# Fitting a nanobody to the ribosomal processing protease Prp

The nanobody covered a patch of Prp, a ribosomal processing cysteine protease from Bacillales, where a helical face met a strand and its neighboring loops. The surface mixed small residues, hydrophobic side chains and acidic groups with backbone available for hydrogen bonding.

Target sequence: MVTVTVKRNERNGIEEITISGHAHAGKHGSDIVCAAVSAVSLGTINSADLLLGSNPNVQFAEREGGYIHWKVGDCPDPLISEKQQLLAESLVISLFMIAETNGKYVSIQDPKWQGGV

Starting nanobody: QVQLVESGGGLVQAGGSLRLSCAASRYDPLAQHRAWFRRAPGKEREFVAAINLGDEKPYYADSVKGRFTISRDHAKNTVSLQMNSLRPEDTAVYYCAISFLPRPGTSAENYAYWGQGTRVTVSA

Co-folded model of the target and the binder:
Amino acid sequence: MVTVTVKRNERNGIEEITISGHAHAGKHGSDIVCAAVSAVSLGTINSADLLLGSNPNVQFAEREGGYIHWKVGDCPDPLISEKQQLLAESLVISLFMIAETNGKYVSIQDPKWQGGV
Amino acid sequence: QVQLVESGGGLVQAGGSLRLSCAASRYDPLAQHRAWFRRAPGKEREFVAAINLGDEKPYYADSVKGRFTISRDHAKNTVSLQMNSLRPEDTAVYYCAISFLPRPGTSAENYAYWGQGTRVTVSA
């Protein structure tokens, strides 16, 4: 099971995204789901760094994969901060799309989620 | 999952050379860098060298510049560390790891899929 945890502040801005667990190495369907989660997560984190100059505050598990902890930006510039939030929200939406059709392998915990509209 | 296996460690006299290899069990399309760290007895892991898996740009810690060379073999999915002019201070367990970040950091927490390590002992 891959677990995605989204931590938001009191203004519903995303502060942290944690992606942990394994979708079971040894099953083809599980491997594809892990690859999809990793691609959108790392792609978004690296986009925030390369496009916005954000500090890549990212931590990984030491011995095995299946752990990404991203502390989403702390930039005082409100224009940069708004773009950081757009990228982080885009990642959450991408992960919801994966979980919607792969609920056996991905669980998303975003208790302050307000929906897309 | 990617597994990294280091090889080529051993005992060598000061001034000698060793070549370390880091083999990956499979290709990871998200990996950006392969790096070497080392841990001397009683110390924390320290960054040694990294190579970008796309453009092969190398990065070195100041303590090894001019003595160590990192290189990549695409066909075997391996990264090598040529260590020349070895000193007793180079004695450590050498570890290979992957970075998924666009710039290689020197902090071990930014790396993943750590190998088991290979021991290098440089005698005076």

Every structure here, and every gain, loss or tie in binding, was computed rather than measured. Residues are numbered sequentially along each chain, without an antibody numbering scheme.

At the start, the binder's Leu30, in CDR1, lay against Prp's helical Ser38, Ala39 and Leu42. In CDR3, Phe100 spanned target Leu42 and Phe60, Pro102 met target Asn46 and Leu50, and Arg103 paired with target Asp49. Later CDR3 residues followed Prp's strand, while framework Arg45 and Trp114 met target Glu62. Each round mutated the best design so far, called the incumbent, and only a better variant replaced it.

## Round 1: H33N, E56D and F100L

With H33N, E56D and F100L, predicted binding deteriorated sharply relative to the incumbent. The binder's His33 (CDR1) and Glu56 (CDR2) had made no lasting contact, whereas Phe100 had rested on target Leu42 and Phe60. The variant could not be placed reliably, so the loss of the ring could not be separated from indirect effects on loop shape.

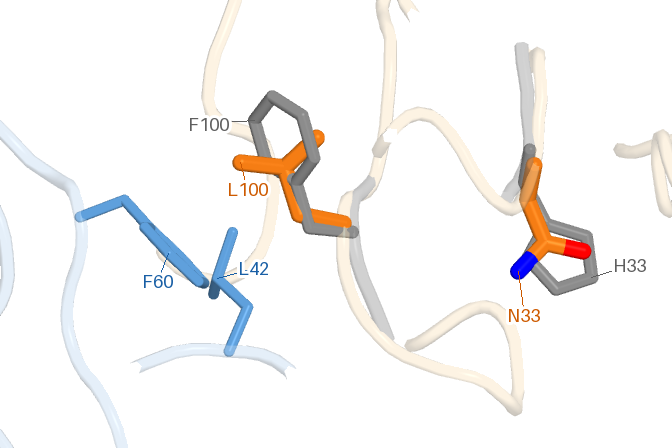
F100L and H33N are shown with target Leu42 and Phe60, with old side chains gray, new ones orange and target residues blue. These views use one predicted model apiece and draw its polar contacts as dashes; the description keeps to bonds found in a majority of the models.

## Round 2: L30W

The computed effect of L30W was unfavorable for binding. Tryptophan touched the same target residues as leucine, Ser38, Ala39 and Leu42, but the backbone hydrogen bond between binder Glu109 and target Phe60 disappeared. The bulky ring may have shifted how the nanobody sat.

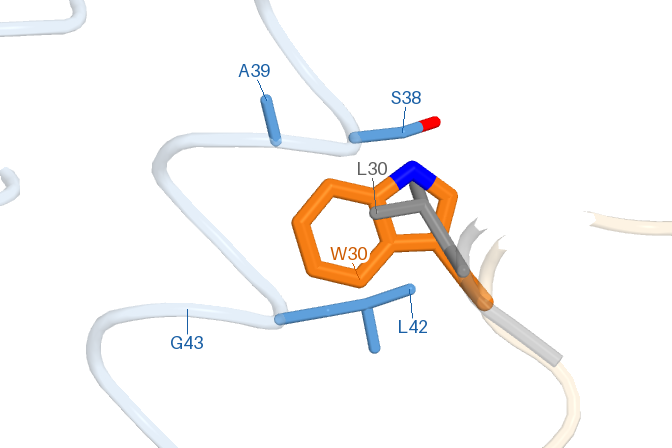
L30W is shown with target Ser38, Ala39, Leu42 and Gly43.

## Round 3: L30D, F100G and R103Q

The L30D, F100G and R103Q variant was expected to bind far less strongly. No trustworthy complex emerged. The mutations removed hydrophobic side chains from around target Leu42, along with the positive charge facing target Asp49, and any of these losses could have mattered.

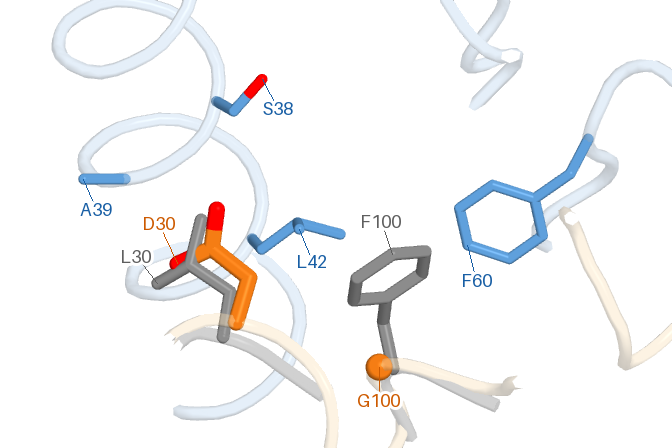
L30D and F100G, laid onto the earlier design's pose, are shown with target Ser38, Ala39, Leu42 and Phe60.

## Round 4: L30F, F100L and A112F

Judged against the incumbent, L30F, F100L and A112F gave a much looser modelled hold. The binder's Phe100 and Ala112 had both touched target Phe60, so shrinking one and enlarging the other may have spoiled that fit, while position 30 added bulk beside the helix. The variant's placement was too uncertain to tell.

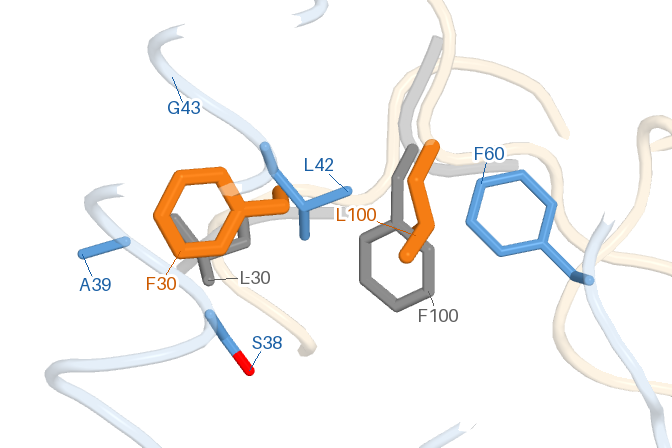
L30F and F100L appear with target Ser38, Ala39, Leu42 and Phe60.

## Round 5: G54A, F100Y and G105S

Once G54A, F100Y and G105S were made, predicted recognition of Prp improved, and all three were carried forward. The binder's Tyr100 kept the packing against target Leu42 and Phe60, and its backbone still bonded to target Asn46. Binder positions 54 and 105 had no persistent contact before or after. The contacts therefore did not explain the gain, although replacing flexible glycines may have steadied the loops.

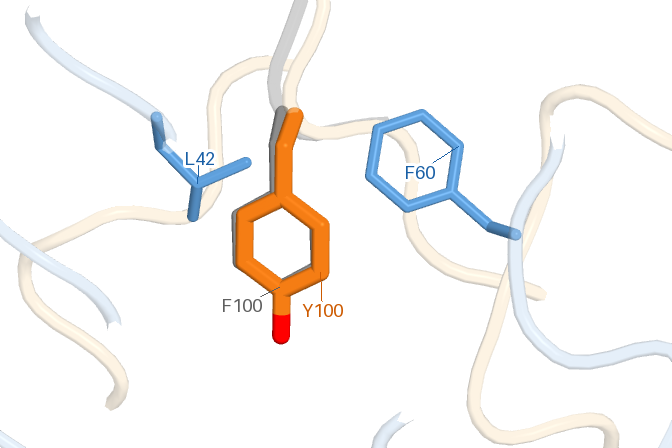
F100Y is shown with target Leu42 and Phe60.

## Round 6: Y100N, E109D and Y111W

Changing the binder by Y100N, E109D and Y111W brought a severe predicted impairment. Small, polar asparagine was probably a poor substitute for a ring against target Leu42 and Phe60. However, the binder's Glu109 had bonded to the Phe60 backbone and its Tyr111 had grazed target Phe60 and Ala61, so without a dependable structure all three remained suspects.

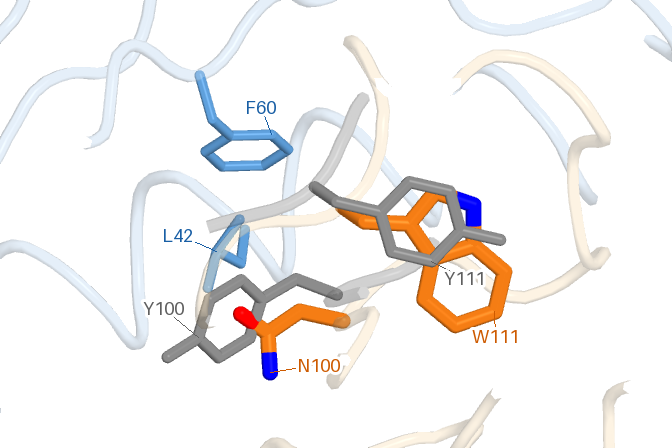
Y100N and Y111W are drawn with target Leu42 and Phe60.

## Round 7: L30I, L101Q and E109M

With L30I, L101Q and E109M, computed binding fell far below the incumbent's. The binder's position was left unresolved. Isoleucine branches closer to the backbone than leucine and might have fitted the target helix less well. Glutamine made binder position 101 polar where leucine had touched target Pro56, and methionine removed a charge beside the strand.

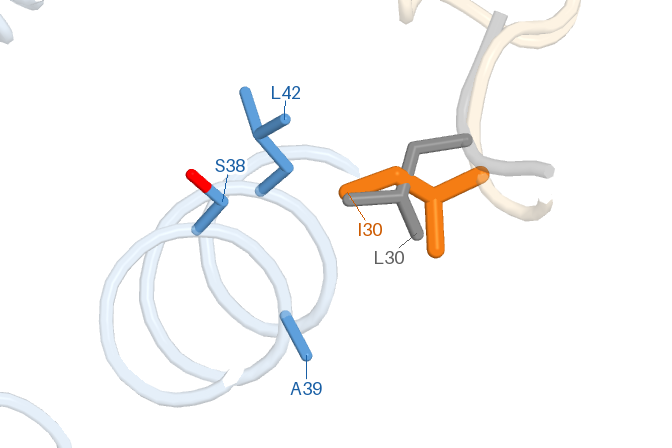
L30I is shown with target Ser38, Ala39 and Leu42.

## Round 8: Y100I, L101G and Y113A

The modelled effect of Y100I, L101G and Y113A was strongly unfavorable. Each mutation trimmed a packing side chain: binder Tyr100 had covered target Leu42 and Phe60, Leu101 target Pro56, and Tyr113 target Gly65. The combined loss of surface plausibly explained why no convincing complex formed.

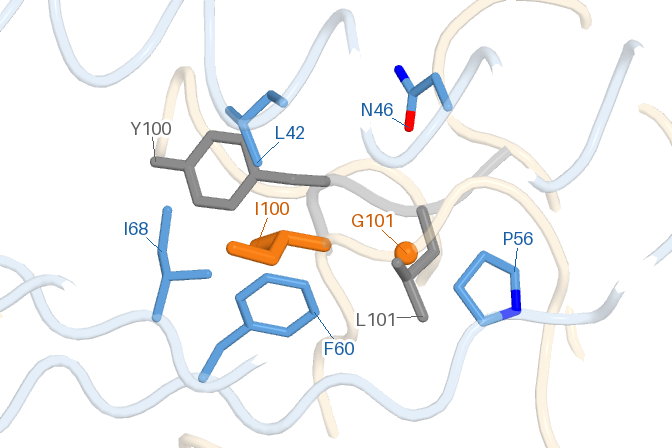
Y100I and L101G appear with target Leu42, Asn46, Pro56, Phe60 and Ile68.

## Round 9: E109R, N110Y and Y111F

The E109R, N110Y and Y111F variant was predicted to bind less strongly. The binder's Arg109 only brushed the strand, losing the backbone bond to target Phe60, and Tyr110 leaned on target Val58 where asparagine had hydrogen-bonded to its backbone. Binder position 111 stayed marginal.

The effects spread along CDR3. Arg103 gained a hydrogen bond to target Asn55, but Tyr100 left target Phe60 and Pro102 left target Leu50, suggesting that the whole loop had shifted.

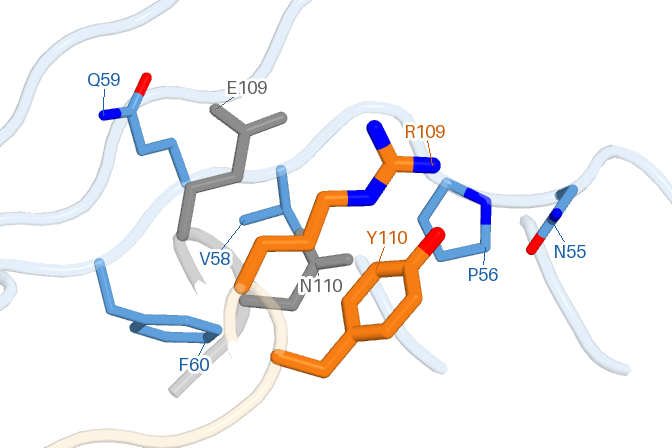
N110Y and E109R are shown with target Asn55, Pro56, Val58, Gln59 and Phe60.

## Round 10: R103Y, N110W and Y111F

Against the incumbent, R103Y, N110W and Y111F left the computed hold far looser. Tyrosine could not reproduce the salt bridge from binder Arg103 to target Asp49, and tryptophan put a large ring where a small amide had bonded to target Val58. Both were plausible causes, but the new contacts could not be established.

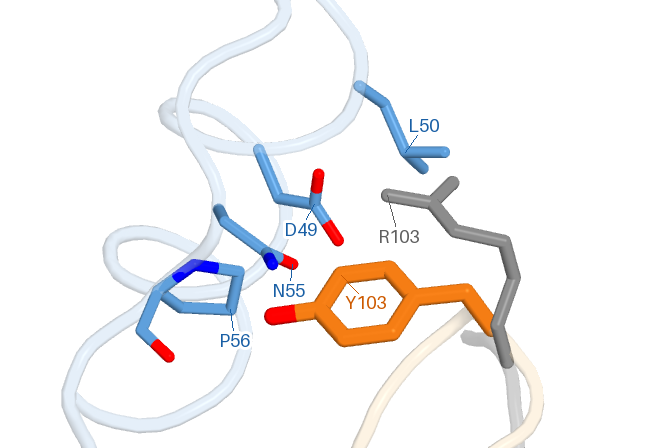
R103Y, laid onto the earlier design's pose, is shown with target Asp49, Leu50, Asn55 and Pro56.

## Round 11: P102Y

When P102Y was made, modelled recognition improved, and the variant became the incumbent. Proline had rested against target Asn46 and Leu50. Tyrosine kept the Leu50 contact and formed a hydrogen bond to Asn46 through its own backbone. Proline lacks a backbone NH, so the gain may have come from freeing that donor more than from adding a ring.

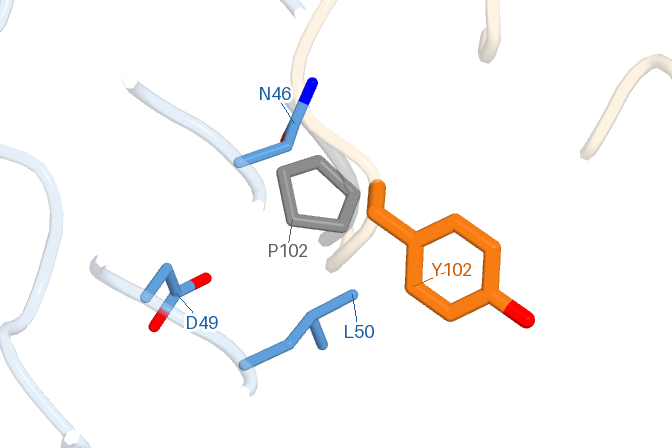
P102Y is drawn with target Asn46, Asp49 and Leu50.

## Round 12: L30F

Changing the binder by L30F had essentially no net effect on predicted binding, and the incumbent stayed. Phenylalanine retained target Ser38, Ala39 and Leu42 and also reached target Ala35. Covering more of the helix was not enough by itself to improve the design.

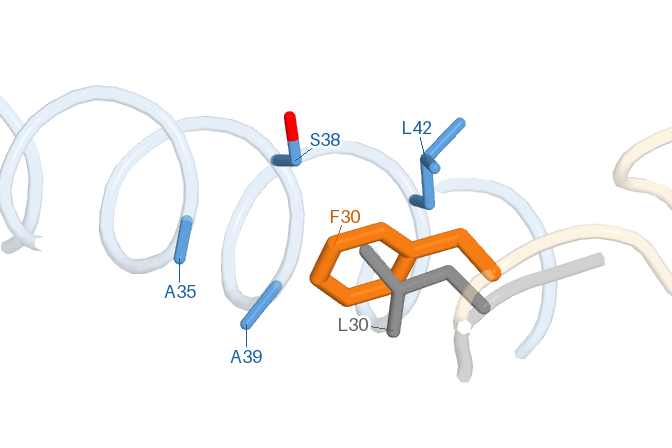
L30F is shown with target Ala35, Ser38, Ala39 and Leu42.

## Round 13: E109F, N110Y and Y111V

With E109F, N110Y and Y111V, expected binding deteriorated greatly. Aromatic rings replaced the binder's polar Glu109 and Asn110, which had bonded to the backbone of target Phe60 and Val58, and the neighboring tyrosine shrank. No reliable arrangement was found, perhaps because this stretch no longer followed the strand.

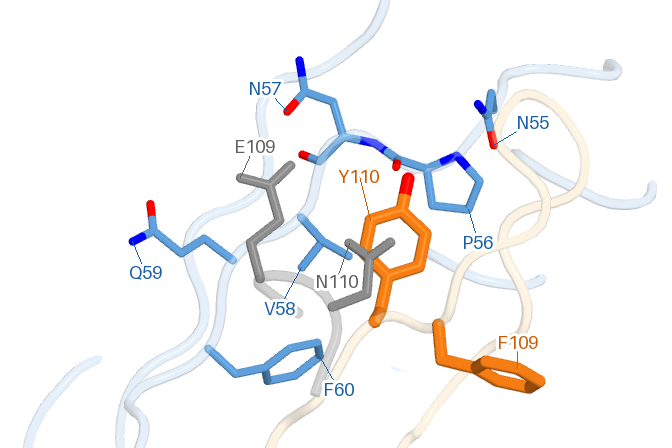
N110Y and E109F, laid onto the earlier design's pose, appear with target residues Asn55 through Phe60.

## Round 14: Y100I, E109T and N110E

The predicted effect of Y100I, E109T and N110E was highly unfavorable. The binder lost its ring against target Leu42 and Phe60, while threonine introduced branching beside the strand. Unlike asparagine, a charged glutamate side chain cannot donate a hydrogen bond to the backbone of target Val58. The complex was too poorly defined to distinguish these explanations.

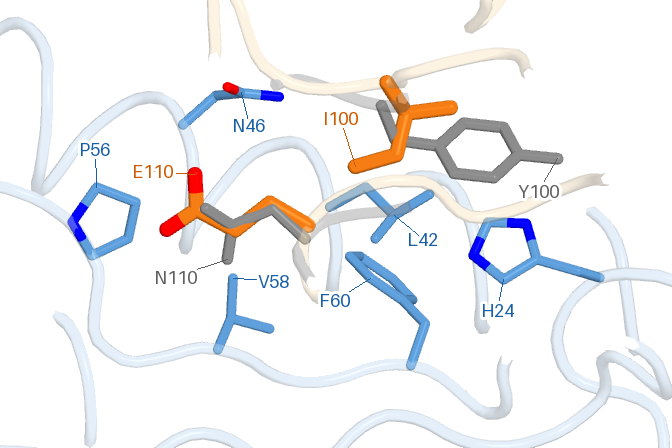
Y100I and N110E are shown with target Leu42, Asn46, Pro56, Val58 and Phe60.

## Round 15: E56D, Y100L and Y102L

The E56D, Y100L and Y102L variant was expected to bind about as strongly as the incumbent, and was not kept. The binder's Leu100 held target Leu42 but lost Phe60, while its Leu102 lay against target Asn46 and Leu50. Both kept their backbone bonds to Asn46, and binder Asp56 made no steady contact.

Elsewhere, binder Glu109 gained packing with target Gln59, Leu30 lost target Leu42, and Trp114 lost a backbone bond to target Glu62. E56D and leucine at position 100 had also featured in round 1, so that collapse probably depended on H33N or on the earlier background.

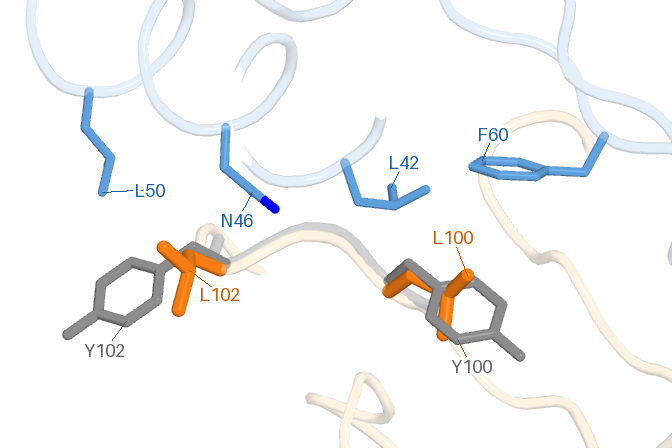
Y100L and Y102L appear with target Leu42, Asn46, Leu50 and Phe60.

## Round 16: L30Y

Judged against the incumbent, the L30Y variant's predicted hold was looser. Tyrosine kept target Ser38, Ala39 and Leu42 and even added a hydrogen bond to the backbone of target Ala35. Since phenylalanine had been neutral in the same background, the hydroxyl was the likely liability. Making room for it, or stripping away its water, may have cost more than the bond returned.

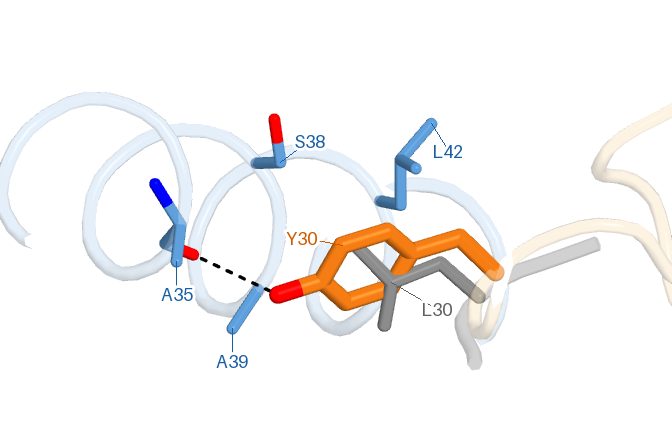
L30Y is drawn with target Ala35, Ser38, Ala39 and Leu42.

## Round 17: L30F, Y102L and S107P

After L30F, Y102L and S107P, computed recognition improved, and all three entered the incumbent. The binder's Phe30 again reached target Ala35, and Leu102 added packing against target Asn46 while keeping the backbone bond and target Leu50. Binder Leu101 and Asn110 both lost their contacts with target Val58.

Like the serine before it, binder Pro107 had no stable contact, though it may have stiffened CDR3. The other two mutations had each appeared in a neutral variant, but this round could not separate the proline's effect from that of the combination.

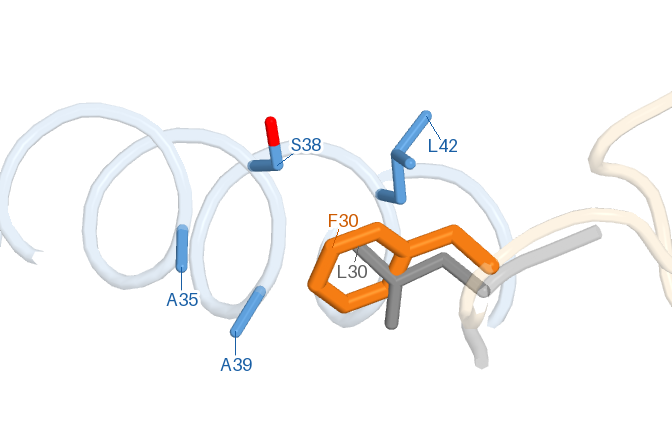
L30F appears with target Ala35, Ser38, Ala39 and Leu42.

## Round 18: F30W, R103L and A112V

Changing the binder by F30W, R103L and A112V impaired modelled binding. The binder's Trp30 no longer reached target Ala35. Its Leu103 touched target Asp49 and Leu50 but gave up arginine's salt bridge and its hydrogen bonds to the backbone of target Asp49 and Ser54. Binder Val112 met target Phe60 as alanine had.

Although binder Glu109 regained its backbone bond to Phe60, Gln1 lost target His22, and Arg45 and Tyr113 lost their bonds to target Glu62. The losses at both acidic sites probably contributed.

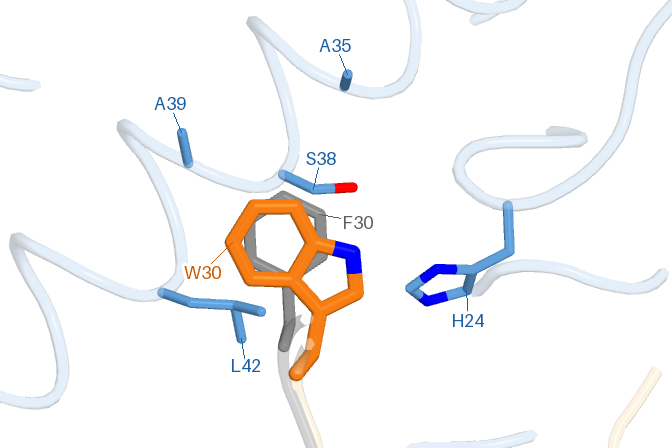
F30W is shown with target His24, Ala35, Ser38, Ala39 and Leu42.

## The resulting design

The best design overall came from round 17 and was predicted to bind far better than the start. It differed from the starting nanobody by L30F, G54A, F100Y, P102L, G105S and S107P.

Final nanobody: QVQLVESGGGLVQAGGSLRLSCAASRYDPFAQHRAWFRRAPGKEREFVAAINLADEKPYYADSVKGRFTISRDHAKNTVSLQMNSLRPEDTAVYYCAISYLLRPSTPAENYAYWGQGTRVTVSA

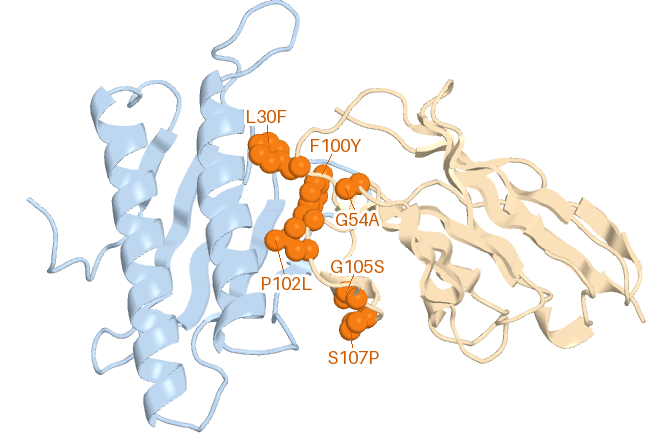
The whole final complex is shown with the target pale blue, the binder pale orange and side chains that differ from the start as orange spheres.

## What Prp wants from a binder

Along the target helix, the predictions favored a moderately sized hydrophobic side chain at binder position 30, either leucine or phenylalanine. At position 100 they favored an aromatic ring spanning target Leu42 and Phe60, although leucine was tolerated in one combination. Position 102 did well with tyrosine or leucine, which offered a backbone NH for target Asn46 and a side chain to cover Leu50.

Around this core, the best predicted interface paired binder Arg103 with target Asp49 and binder Arg45 with target Glu62. It also kept the binder's small Ala112 against target Phe60, and bonded the backbones of binder Tyr113 and Trp114 to Glu62.

The predictions argued most directly against tryptophan or tyrosine at binder position 30 and proline at 102. Less certainly, because the mutations came in groups, they disfavored glycine, asparagine or isoleucine at 100, removing Arg103, and rewriting positions 109 to 111, even though that stretch's hydrogen bonds to the strand were absent from the best design.